The target is a WGR domain-containing protein from Xanthomonas, possibly just one domain of it. The site, bound here by a nanobody, spans a loop from Gly39 to Pro47, a helical face from Glu51 to Lys63, and a patch around Asp21 and Arg24. Every structure and every gain, loss or tie below is computed, not measured.

Target sequence: MALHVEESGFRIEVSSAQSSDGWRSMVVAYEVGGPRAFGPLQSVPFPSREEAESGALELIREKILSRGASG

Starting nanobody: QVKLEESGGGLVQAGRSLRLSCAASEHLSNLLSMGWFRQAPGKERESVAVITRSGSITSYADSVKGRFTISRDNAKKTLYLQMNSLKPEDTAVYYCAAPRDVPYGIESWGQGTQVTVSS

A model of the two together, with the target as the first chain:
Amino acid sequence: MALHVEESGFRIEVSSAQSSDGWRSMVVAYEVGGPRAFGPLQSVPFPSREEAESGALELIREKILSRGASG
Amino acid sequence: QVKLEESGGGLVQAGRSLRLSCAASEHLSNLLSMGWFRQAPGKERESVAVITRSGSITSYADSVKGRFTISRDNAKKTLYLQMNSLKPEDTAVYYCAAPRDVPYGIESWGQGTQVTVSS
Repeated sequence: MALHVEESGFRIEVSSAQSSDGWRSMVVAYEVGGPRAFGPLQSVPFPSREEAESGALELIREKILSRGASG
Repeated sequence: QVKLEESGGGLVQAGRSLRLSCAASEHLSNLLSMGWFRQAPGKERESVAVITRSGSITSYADSVKGRFTISRDNAKKTLYLQMNSLKPEDTAVYYCAAPRDVPYGIESWGQGTQVTVSS
């Protein structure tokens, strides 16, 4: 199941899959109405799905803030 | 590719503690989430503990919650796993892993360090 979030002018997609060693999340950000801006970023497998998804969101938000803050 | 090297394993009695270290060849800020995994004989590898780049999120397998603590020191390029109250069922080869901040990169894994807990 994939999560879709729009914030700060970006559309963020997070997808997660369970493997034998944990939950792996992948995250991509697109400019709304535009091209892919960040990602794909992929985590190591987490012990839980919810924390994997939260971690992926944190990573892509860091990328978004870094671009905006430093210009 | 980032190189990862685990250390700190050994033979210990149940109830004792060990601290594992994972040294990286590059600054950890170039790595995304990092984690510790373990594989016991005859079992599949499992995720033990994961920490995000900022450290704001940590995640633990149910079997180690309250006993193990993951941390990272970006300045020293090192990931740690503090293992307290060790049990024989914690016996395994422990690996650290990290993905890189690059497209389509797969995570890098260390060679592993053996932890053996005797009763």

Numbering is sequential along each chain, without an antibody scheme. Changes are always in the binder, and each variant is compared with the baseline, the best design so far.

What happens with Val50Trp and Thr52His in CDR2?

Result: The pair is strongly disfavored by the calculation, and no reliable binding pose emerges. Val50 sits against target Val44, Phe46 and Pro47, while Thr52 hydrogen-bonds to target Glu58. The larger rings may not fit, though either change could be responsible.

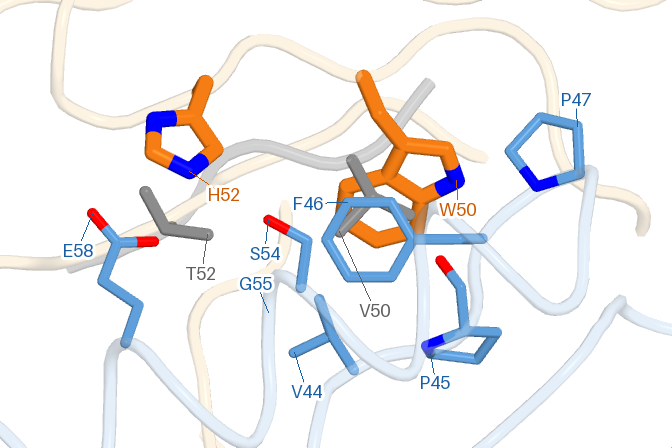
Val50Trp and Thr52His near target Val44, Phe46 and Glu58, with old side chains gray, new ones orange and target residues blue. These views use one predicted model apiece and draw its polar contacts as dashes; the discussion ignores those that don't recur across predictions.

How do Asp101Val and Tyr104Arg fare in CDR3?

Result: The calculation disfavors them. Asp101's salt bridge to target Lys63 disappears, as does Tyr104's light touch on target Pro40. Neither replacement finds a steady partner, so the lost charge pairing is a plausible cost.

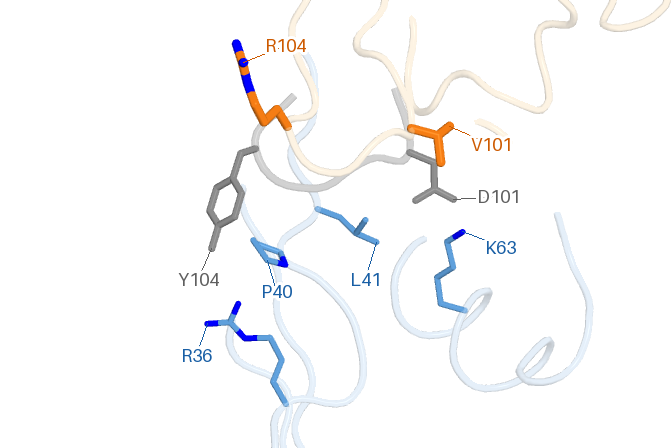
Asp101Val and Tyr104Arg with target Arg36, Pro40, Leu41 and Lys63.

What does Ser33Phe do in CDR1?

Result: It is favored and becomes the baseline. Serine hydrogen-bonds to the backbone of target Val44 and touches Phe46. Phenylalanine gives up that bond but lies against target Ser43, Val44, Phe46, Gly55 and Leu59. Filling this largely nonpolar space between loop and helix apparently outweighs the loss.

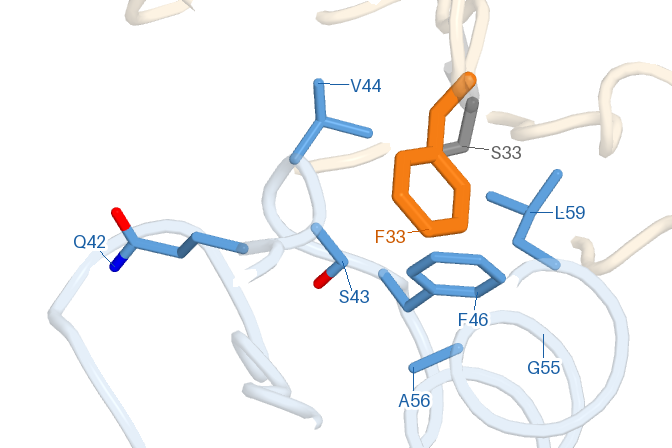
Ser33Phe among target Ser43, Val44, Phe46, Gly55 and Leu59.

What follows from Glu107Ile in CDR3?

Result: This variant is disfavored. Isoleucine keeps glutamate's contact with target Val44 but cannot form its salt bridge to target Arg24, and seems to offer nothing in exchange.

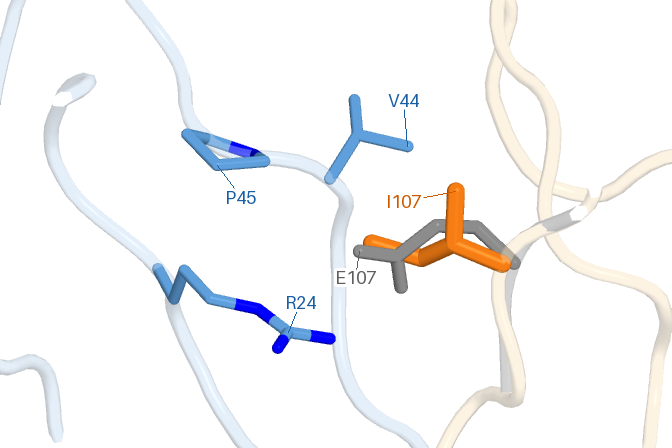
Glu107Ile beside target Arg24, Val44 and Pro45.

How does the design respond to Ser56Arg in CDR2 with Pro99Thr in CDR3?

Result: The calculation favors the pair, and both changes carry forward. Ser56's hydrogen bond to target Glu58 gives way to salt bridges from arginine to Glu58 and Glu62, suiting this acidic face. Thr99 retains proline's contact with target Val44 and adds a hydrogen bond to the backbone of target Gln42. Either change could supply the gain.

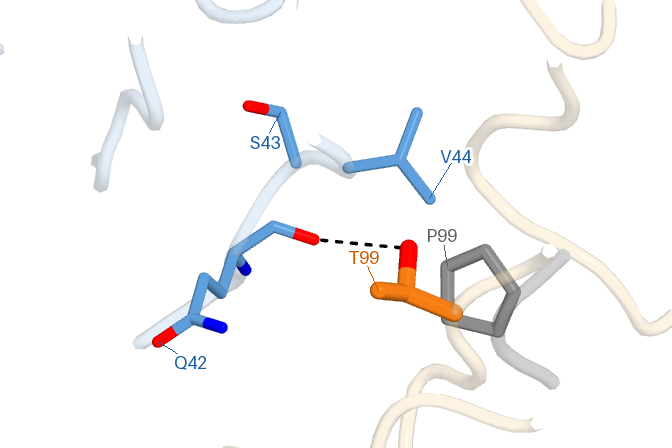
Pro99Thr beside target Gln42, Ser43 and Val44.

What if Ile57Tyr in CDR2 is combined with Glu107Ile?

Result: Together they are favored, giving a new baseline. Tyr57 keeps isoleucine's contacts with target Ser54, Gly55 and Glu58, reaches Phe46, and hydrogen-bonds to the backbone of Glu51. Ile107 trades polar bonds to target Arg24 and Gln42 for packing against Arg24 and Pro45. Binder Tyr104 and Gly105 gain backbone bonds to the target, while Thr52 and Arg53 lose their polar links to the helix. Glu107Ile alone was disfavored, which points toward tyrosine, but the surrounding design has also changed.

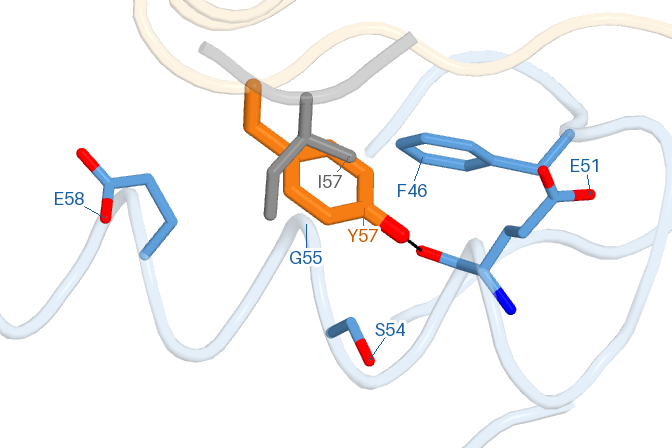
Ile57Tyr with target Phe46, Glu51, Ser54, Gly55 and Glu58.

Where do Tyr104Phe and Ile107Val lead?

Result: The calculation is indifferent, so the baseline stays. Phe104 loses the backbone bond to target Pro40 but spreads across Met26, Pro40, Leu41 and Gln42. The shorter Val107 only grazes target Arg24 and Val44. Binder Asp101 loses its salt bridge while CDR2 regains polar contacts, so gains and losses may cancel.

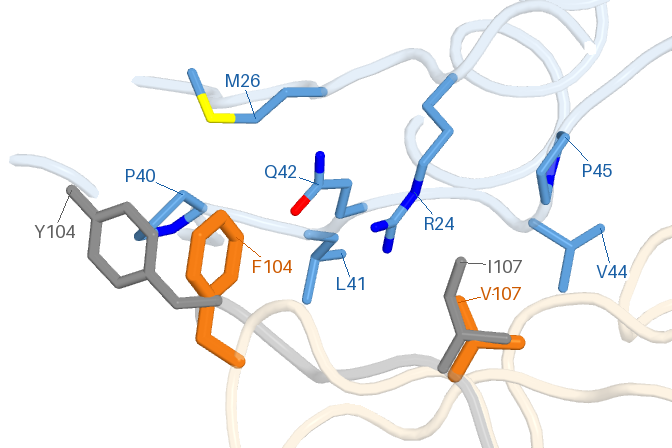
Tyr104Phe and Ile107Val near target Arg24, Met26, Pro40, Gln42 and Pro45.

What is the effect of Asp101Ile with Pro103Met in CDR3?

Result: Both are set aside, as the calculation disfavors the pair. Ile101 merely brushes target Leu41 and Lys63, with no salt bridge, and Met103 loses proline's faint contact with target Gly39 to Leu41. Binder Tyr104's backbone bond also goes, suggesting a less settled loop.

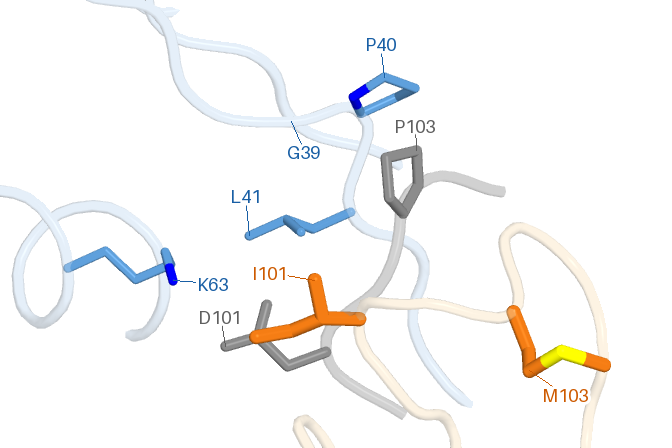
Asp101Ile and Pro103Met near target Gly39, Pro40, Leu41 and Lys63.

How does Ile107Phe compare?

Result: It is disfavored. The ring keeps isoleucine's contacts with target Arg24 and Pro45 and adds Val44, but binder Gly105 loses its backbone hydrogen bond to Arg24. The extra bulk may displace the neighboring backbone.

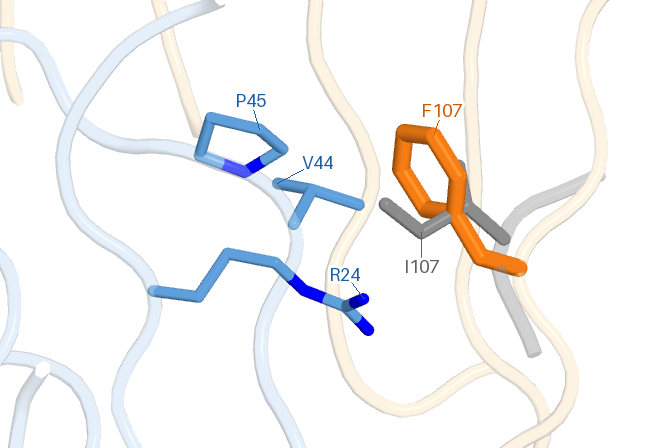
Ile107Phe against target Arg24, Val44 and Pro45.

What about Tyr104Ile with Ile107Ala?

Result: The outcome is essentially a tie, and neither is kept. Ile104 preserves both the backbone bond and the packing at target Pro40, so these need no aromatic ring. Ala107 leaves target Arg24 and Pro45 and barely reaches Val44. Renewed CDR2 bonds to target Glu58 and Glu62 may compensate.

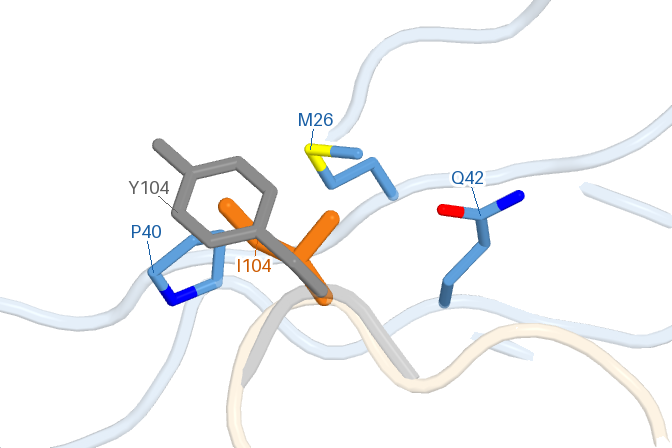
Tyr104Ile near target Met26, Pro40 and Gln42.

What comes of Ser59Ile in CDR2 with Gly105Arg in CDR3?

Result: The calculation strongly disfavors them and yields no dependable pose. In the baseline, Ser59 touches target Phe46 and hydrogen-bonds to Glu51, while Gly105 makes a backbone bond with target Arg24. Isoleucine lacks the hydroxyl, and arginine might bring bulk and like charge near Arg24, but these explanations cannot be separated.

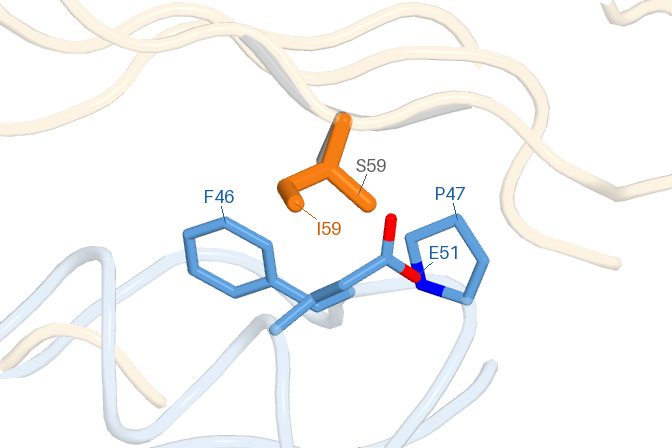
Ser59Ile, laid onto the earlier design's pose, with target Phe46, Pro47 and Glu51.

How are Val50Tyr and Tyr104Phe received?

Result: They are heavily disfavored, leaving the pose uncertain. Val50 rests against target Val44 and Phe46, and Tyr104 against Pro40. Phe104 was tolerated in an earlier pair, whereas both variants with a large ring at position 50 lose their pose, so crowding there is the likelier cause.

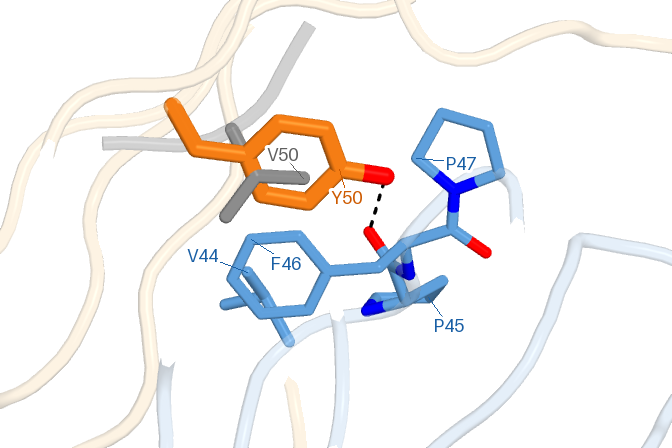
Val50Tyr beside target Val44, Pro45, Phe46 and Pro47.

What does the binder's Ser54Thr do in CDR2?

Result: It is neither favored nor disfavored, and is not adopted. Serine only skims target Glu58 and Glu62, whereas threonine hydrogen-bonds to the former and touches the latter. The contacts do not explain why no gain follows.

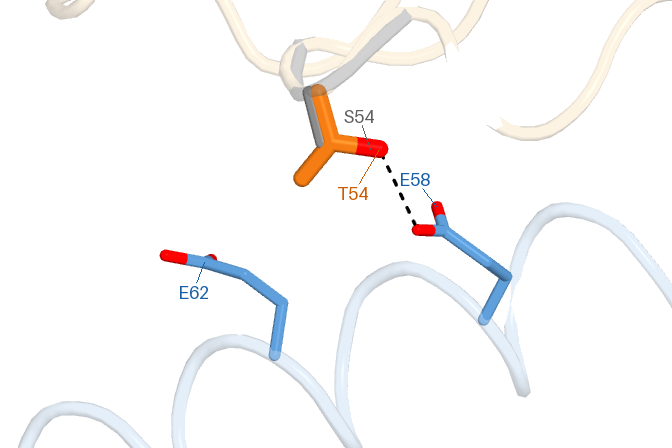
Ser54Thr near target Glu58 and Glu62.

How do Ala98Thr and Gly105Ala perform in CDR3?

Result: The calculation finds little difference, and the baseline stands. Thr98, like alanine, hardly meets target Val44. Ala105 preserves the backbone bond to target Arg24, so glycine appears unnecessary for it.

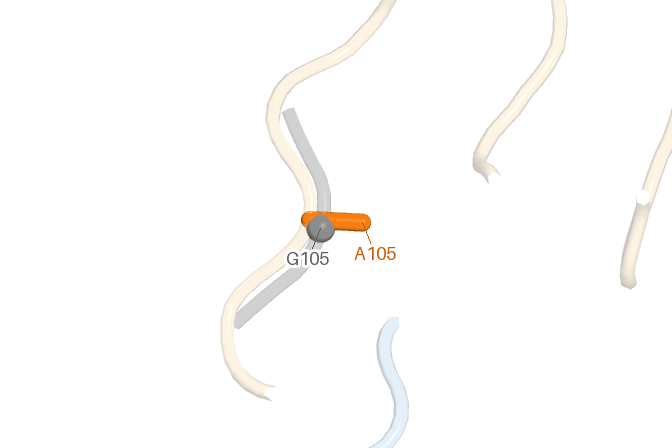
Gly105Ala, with no target residue close enough to be drawn.

What happens when Arg56Asn accompanies Ala97Pro in CDR3?

Result: This combination is disfavored. Asn56 gives up arginine's packing and salt bridge with target Glu58, keeping only a slight contact with Glu62. Pro97 meets target Val44 more closely than alanine does. The lost charge is a likely cost, though proline may also strain the backbone.

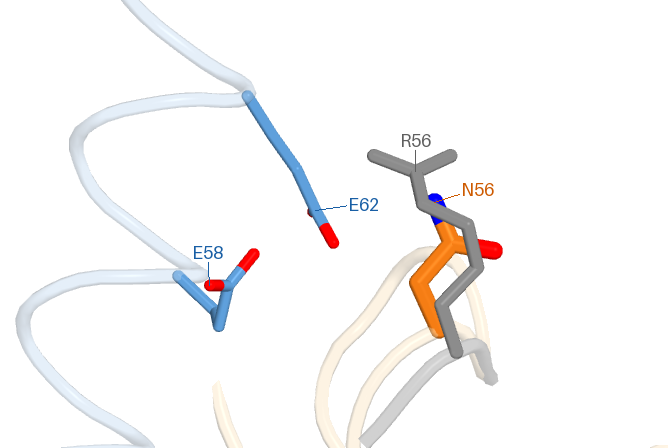
Arg56Asn with target Glu58 and Glu62.

What is the outcome of Arg100Glu with Tyr104Gly in CDR3?

Result: The calculation rates them about level with the baseline, which is retained. Position 100 has no steady target partner with either charge. Gly104 loses tyrosine's hold on target Pro40 and just grazes Gln42, perhaps offset by restored CDR2 bonds to target Glu58 and Glu62.

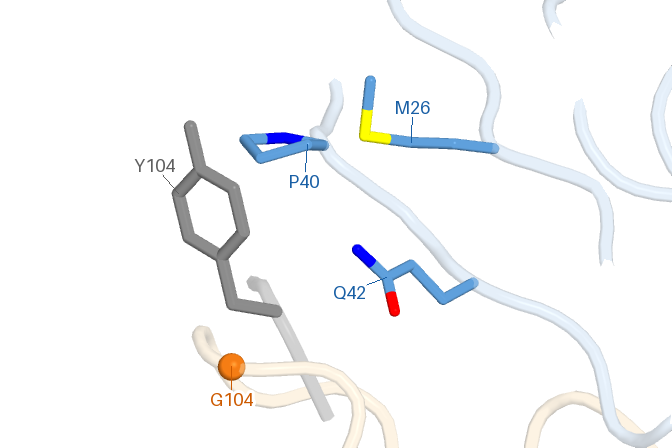
Tyr104Gly near target Met26, Pro40 and Gln42.

The best design overall carries Ser33Phe, Ser56Arg, Ile57Tyr, Pro99Thr and Glu107Ile. It is strongly favored over the start, with a confidently predicted interface.

Final sequence: QVKLEESGGGLVQAGRSLRLSCAASEHLSNLLFMGWFRQAPGKERESVAVITRSGRYTSYADSVKGRFTISRDNAKKTLYLQMNSLKPEDTAVYYCAATRDVPYGIISWGQGTQVTVSS

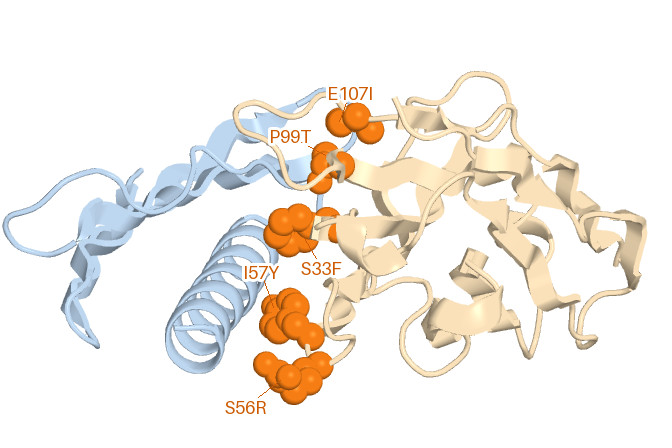
The final complex, with the target pale blue, the binder pale orange and side chains that differ from the start as orange spheres.

The predictions favor a binder that covers the nonpolar patch around target Val44, Phe46 and Leu59. Phenylalanine at binder position 33 is the clearest single gain, with compact Val50 on the same patch. Framework Phe37, Arg45 and Ser47 hold target Asp21 and Val44 to Pro47 in both the starting and final designs, though none was varied.

Around that core, the favored combinations place a positive Arg56 by target Glu58, an aromatic Tyr57 along the helix, and a hydrogen-bonding Thr99 at the backbone of target Gln42. They retain small, polar Ser59 by target Glu51 and acidic Asp101 by target Lys63. Binder position 104 tolerates varied side chains, while 107 accepts small or medium aliphatic ones, depending on context.

The predictions argue against phenylalanine at 107 and, on evidence from paired changes, against large rings at 50, nonpolar replacements for Asp101, asparagine at 56, and Ile59 together with Arg105. Added contacts alone do not guarantee stronger predicted binding.